Q: An arginine sits on a loop of the target, a Bacteroidota ribosomal-protein-alanine N-acetyltransferase, beside a helix carrying methionine, valine and leucine. What makes a 67-residue minibinder suit this site?

The target sequence is MLNLNFNPFPELKTERLLLRQVLPADAESLMKIRGNEEAMRYIPRPRSKTVEDASAMIEVLTSGITEGKSINWAISNIEDPLQIFGMIGYVNFYPEQCKAEIGYMLHPDYWGKGYVPEAILEVEKFGFEQINLEIIEAKIDPRNDNSRKILLRNHYQFDRLVEKEMTFQEEEIDSEYYIKNKQ

The starting binder is MDALGLYESYKNDPEFKRKIQEYLDAVERGDEEKMEEIEEFLRKQGFDVNREEIISVFKRIVEKAKK

A: Every structure and outcome here is a model's prediction, not a measurement. Initially, the binder's first and fourth helices lie against that target helix, while the loop after its third meets the arginine, target Arg45.

Q: What does p.Leu4Trp do in the binder's first helix?

A: It ranks far worse than the start and is dropped. Leu4 nestles against target Arg34, Met57 and Met87; with tryptophan, no reliable placement emerges. The ring is probably too bulky.

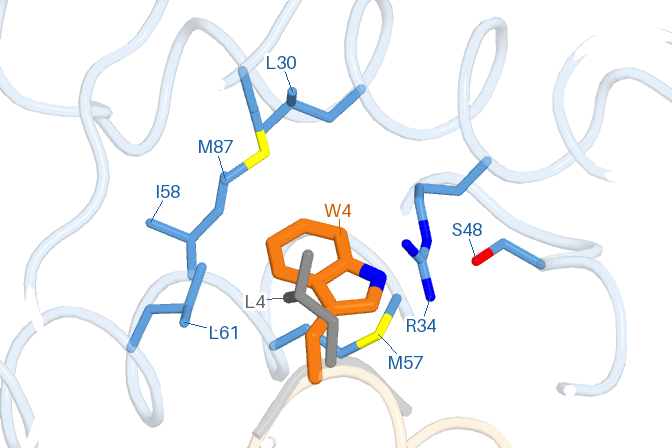
Position 4 in p.Leu4Trp, with the old side chain gray, the new one orange, and target residues including Arg34, Met57 and Met87 blue. Throughout, dashed lines are the polar contacts of just the one model drawn; a bond that most other predictions lack is treated as absent in the text.

Q: And p.Asn12Tyr, further along that helix?

A: Predicted affinity increases, making this the best design so far. Asparagine touches only target Pro46. Tyrosine also reaches target Lys49 and Asp53, hydrogen-bonding to the latter, which plausibly outweighs contacts lost at binder Lys11 and Asp48.

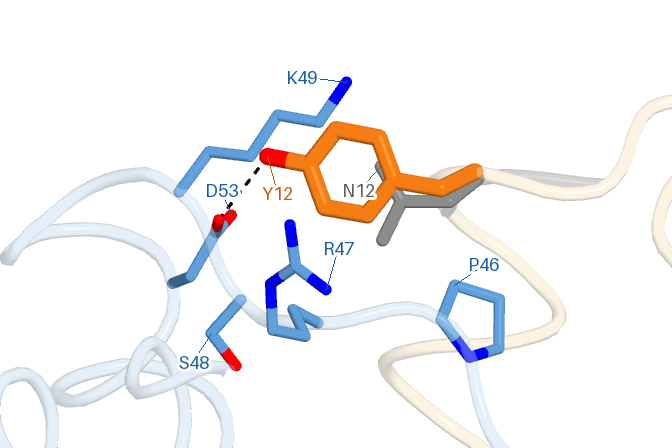
The p.Asn12Tyr site with target Pro46, Lys49 and Asp53.

Q: How does p.Met1Glu fare at the binder's tip?

A: It is inferior by the score, so Met1 stays. Glutamate gains a salt bridge to target Arg34 and touches Val91, but Met1's backbone hydrogen bonds to target Val91 and Asn92 disappear. Binder Asp2 and Gly46 also release target Arg45, so the new bridge may cost more than it brings.

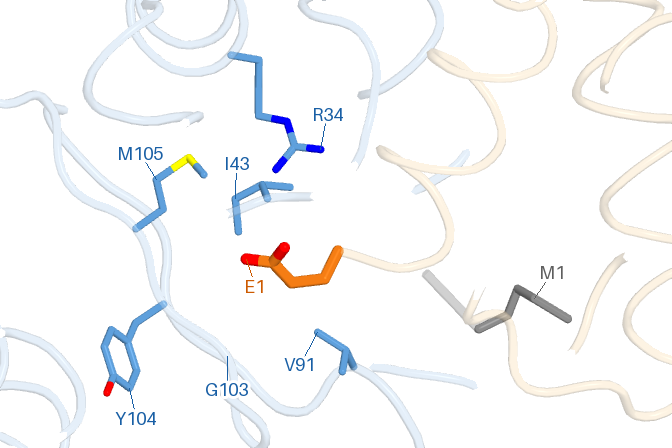
The p.Met1Glu site near target Arg34 and Val91, with the old binder overlaid on the new pose.

Q: What about p.Glu53Lys in the fourth helix?

A: This ranks worse and is discarded. Both side chains rest against target Lys69, so the contacts alone don't explain it, though repulsion between the lysines could.

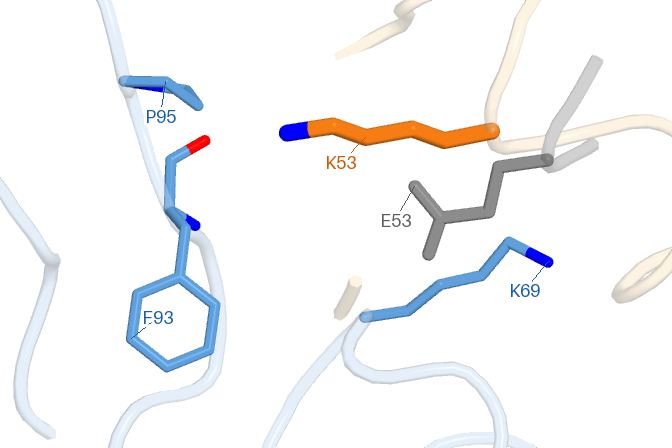
The p.Glu53Lys site with target Lys69, Phe93 and Pro95.

Q: And p.Lys64Val, in the same helix?

A: The mutation is predicted to be advantageous and is kept. Lysine's salt bridge to target Glu59 goes, while valine touches both Glu59 and Ala56. Compact nonpolar contact may be worth more here than the charge pair.

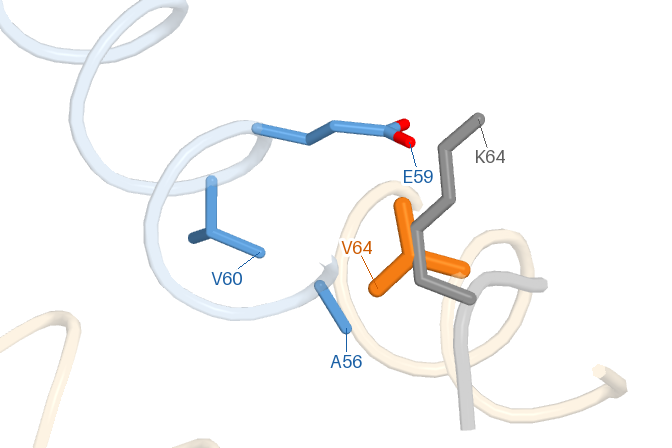
The p.Lys64Val site with target Ala56, Glu59 and Val60.

Q: What follows from p.Ala3Ile in the first helix?

A: Predicted affinity decreases, and alanine stays. Isoleucine meets the same target residues, Val60 and Leu61, while binder Gly46 loses its backbone hydrogen bond to target Arg45. The extra bulk may shift the binder in this setting.

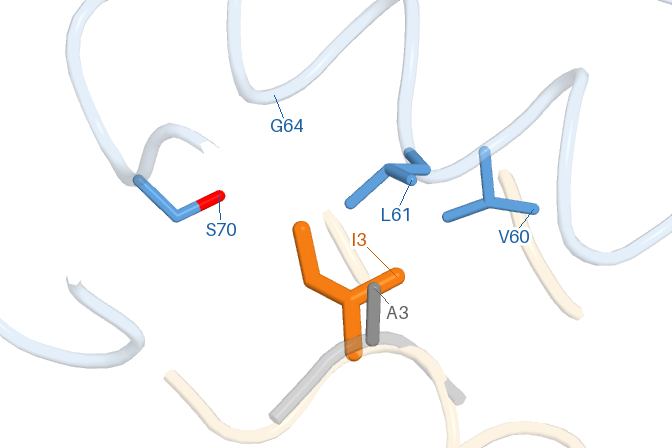
The p.Ala3Ile site with target Val60, Leu61 and Gly64.

Q: What if p.Leu4Glu/p.Lys11Gln/p.Tyr12Glu come together?

A: The combination ranks far worse and is rejected. No dependable pose remains to replace Leu4's nonpolar contacts or the bonds from Lys11 and Tyr12 to target Asp53. Acid beside target Met57 or Asp53 seems unfavorable, but the blame cannot be apportioned.

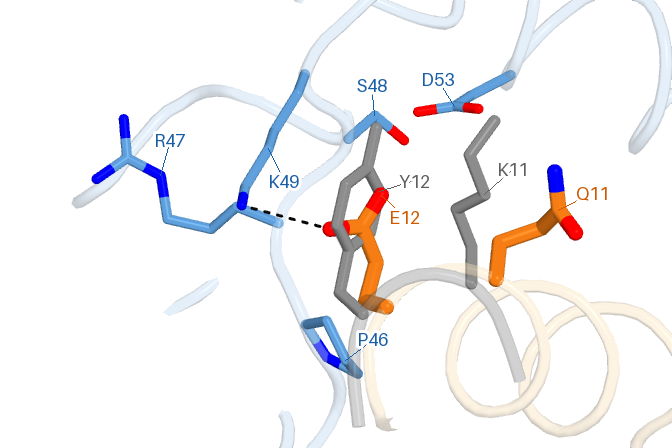
The p.Lys11Gln/p.Tyr12Glu sites with target Pro46, Lys49 and Asp53.

Q: Next, p.Tyr7Phe in the first helix?

A: It is inferior to the best design so far and is set aside. The ring still lies against target Asp53, Ala56 and Met57, but cannot hydrogen-bond to Asp53 without its hydroxyl. That loss, and binder Ala3 leaving target Val60, may matter in this background.

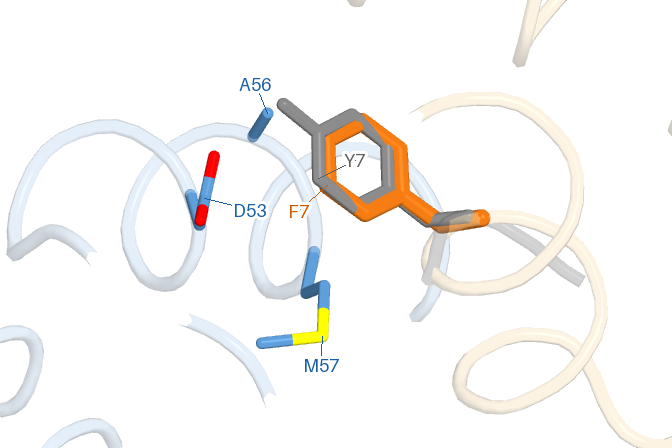
The p.Tyr7Phe site with target Asp53, Ala56 and Met57.

Q: How about p.Gln45Arg in the third helix?

A: This is superior by the score and joins Tyr12 and Val64 in the best design so far. Either residue makes a backbone hydrogen bond with the target's own Arg45, so the contacts leave the gain unexplained.

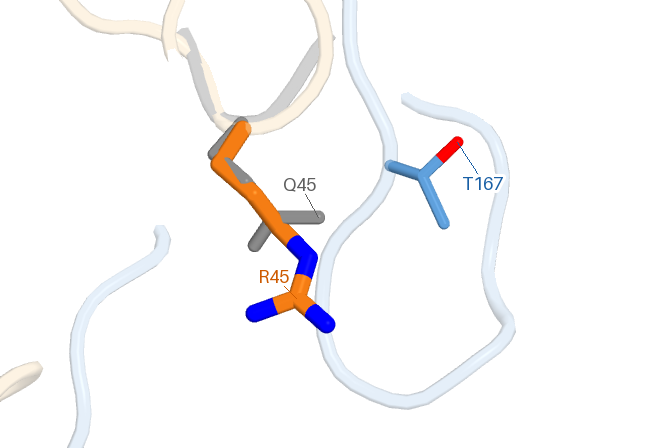
The p.Gln45Arg site with target Thr167.

Q: And p.Glu8Met/p.Arg43Lys/p.Arg45Leu, across the first and third helices?

A: Together they rank worse, and none is kept. Met8 touches target Pro46, Ser48, Asp53 and Met57 but forfeits glutamate's salt bridge to Arg34 and hydrogen bond to Ser48. Binder position 43 still only grazes target Glu165, and position 45 keeps its backbone bond. The lost bridge is a suspect, though nothing isolates it.

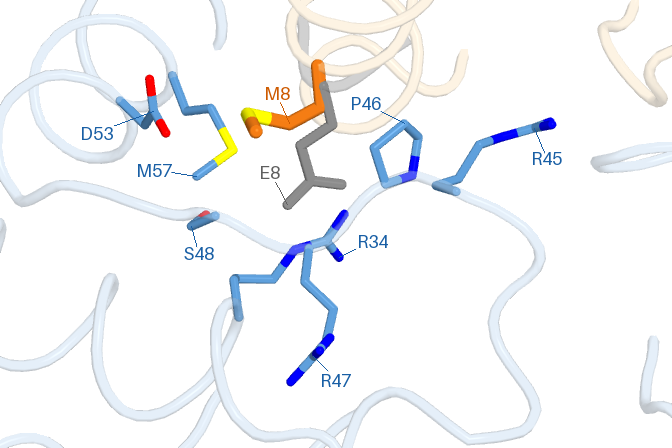
The p.Glu8Met site with target Arg34, Pro46, Ser48 and Met57.

Q: What does p.Lys67Arg do at the binder's tail?

A: It is predicted to be tolerated, ranking about the same, and lysine stays. Either positive side chain forms a salt bridge with target Glu59.

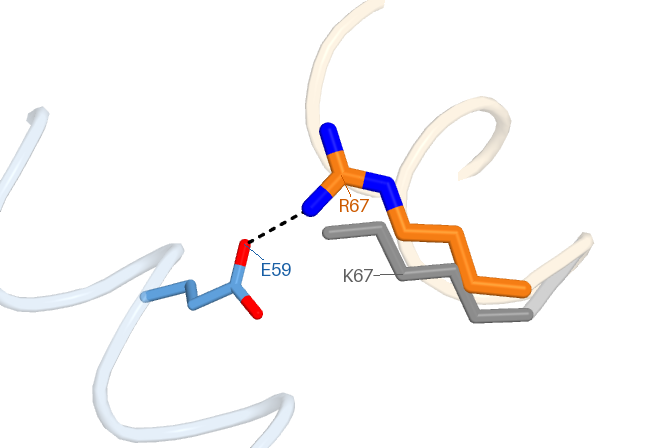
The p.Lys67Arg site with target Glu59.

Q: And p.Glu8Pro?

A: The prediction is severely damaging, so Glu8 remains. The binder has no convincing pose. Proline cannot pair with target Arg34 as glutamate does, and probably distorts the first helix too.

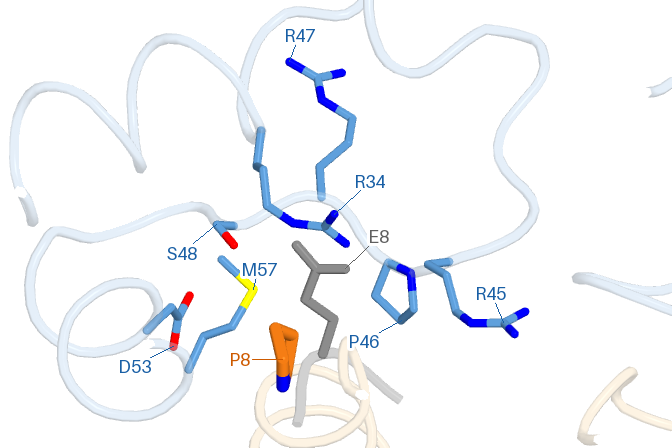
The p.Glu8Pro site with target Arg34, Pro46 and Met57.

Q: What happens with p.Ala3Gly?

A: The design ranks worse and is dropped. Alanine's methyl touches target Val60 and Leu61, whereas glycine only brushes Val60. Binder Asp2 gains a backbone bond to target Val91 but loses its bridge to Arg45. This spot seems to need some nonpolar filling.

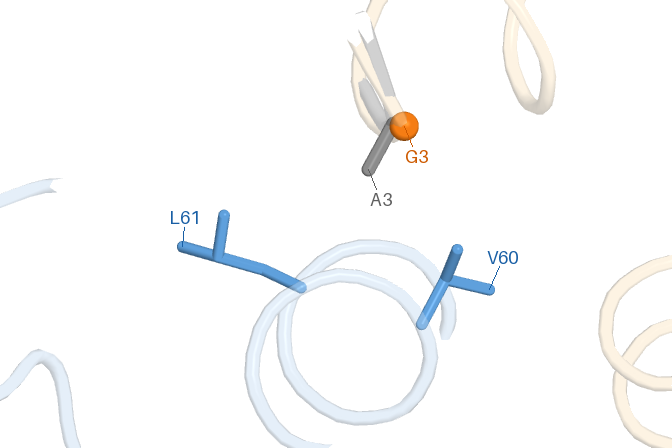
The p.Ala3Gly site with target Val60 and Leu61.

Q: And p.Asp2Glu, just before the first helix?

A: Predicted affinity is essentially unchanged, and Asp2 stays. Both acids form the salt bridge with target Arg45, suggesting that length matters little.

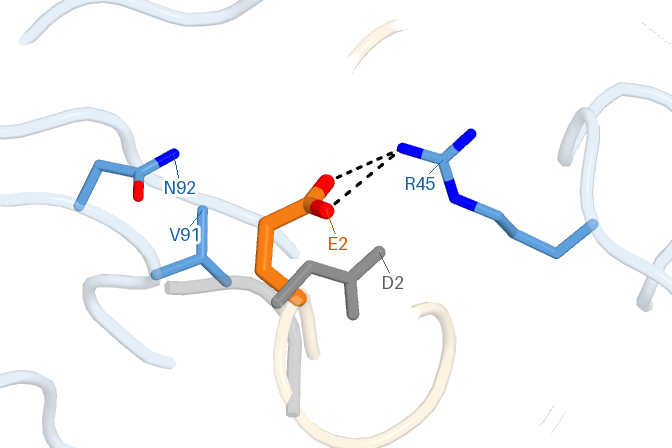
The p.Asp2Glu site with target Arg45, Val91 and Asn92.

Q: What about p.Phe47Pro, in the loop after the third helix?

A: It is far inferior by the score and is discarded. Phenylalanine lies against target Arg45, while proline holds no lasting contact. Binder Gly46 also loses its bond to that arginine, and Asp48 its packing with target Asn92. Removing the ring and constraining the backbone probably unsettle the loop.

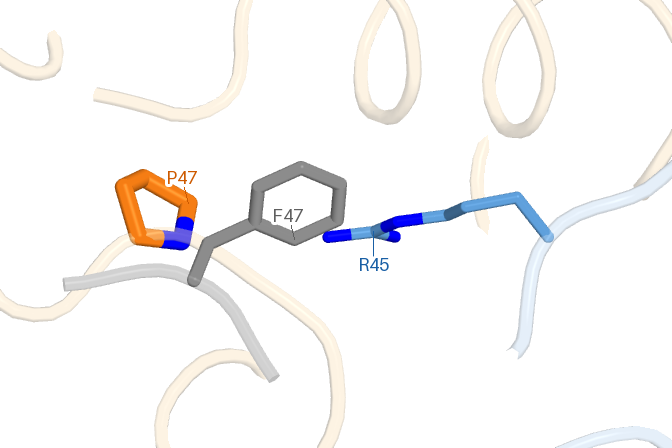
The p.Phe47Pro site with target Arg45.

Q: How does p.Glu8Tyr compare?

A: Predicted affinity decreases sharply, so glutamate is retained. Tyrosine touches target Arg34, Pro46 and Met57 and still hydrogen-bonds to Ser48, but the salt bridge is gone. Binder Ala3 also leaves target Val60 and Leu61. Every replacement tried at position 8 lacks the negative charge, which suggests Arg34 needs it.

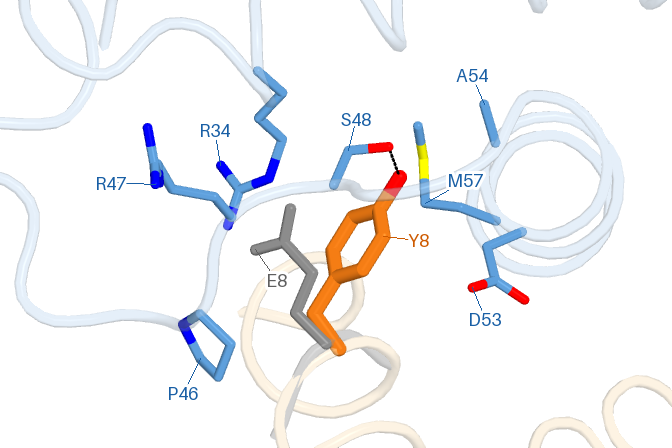
The p.Glu8Tyr site with target Arg34, Pro46, Ser48 and Met57.

Q: And a trial of p.Ala3Ile/p.Tyr7Phe/p.Asp48Pro?

A: This ranks better, and all three are kept. Ile3 adds target Gly64 to alanine's contacts, and Phe7 adds target Val60 to those of tyrosine, which by now lacks its Asp53 hydrogen bond. In the loop, Pro48 still touches target Asn92, giving up aspartate's hydrogen bonds to Asn92 and Tyr94 but removing a negative charge near target Glu101. Ile3 and Phe7 each ranked worse alone in an earlier background, and Pro48 is never tried alone, so no single mutation earns the credit.

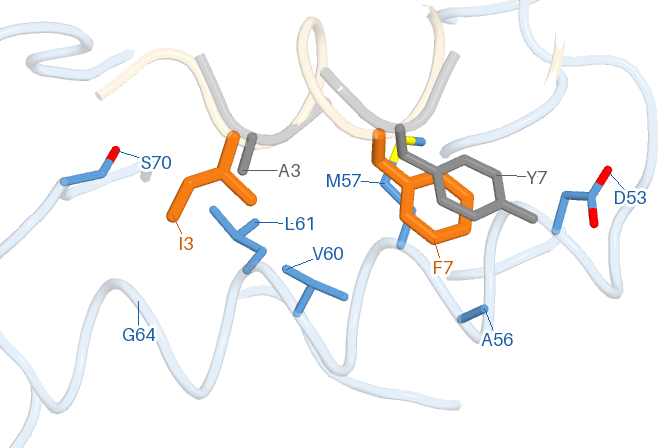
The p.Ala3Ile/p.Tyr7Phe sites with target Ala56, Met57, Val60, Leu61 and Gly64.

Q: Which design is best overall?

A: That last one, which ranks far better than the start and has a confidently predicted interface. It carries p.Ala3Ile/p.Tyr7Phe/p.Asn12Tyr/p.Gln45Arg/p.Asp48Pro/p.Lys64Val.

Its sequence is MDILGLFESYKYDPEFKRKIQEYLDAVERGDEEKMEEIEEFLRKRGFPVNREEIISVFKRIVEVAKK

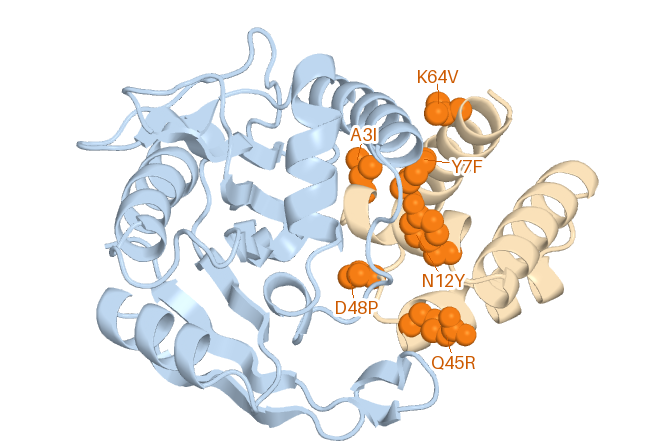
The final complex, with the target pale blue, the binder pale orange and side chains differing from the start as orange spheres.

Q: What does this target want from a binder?

A: The predictions favor nonpolar cover for the target helix around Ala56, Met57, Val60 and Leu61: leucine at binder position 4, valine at 64, a ring at 7 and a nonpolar side chain at 3. Ile3 and Phe7 are favored only as a set with Pro48.

Around that patch, they favor Glu8 for target Arg34, Tyr12 for target Pro46, Lys49 and Asp53, and Phe47 plus an acid at position 2 for target Arg45. Arginine is preferred to glutamine at binder position 45, for unclear reasons, and either lysine or arginine at 67 suits target Glu59.

They disfavor tryptophan at binder position 4, glycine at 3, glutamate at 1, lysine at 53, proline at 8 or 47, and giving up the acid at 8.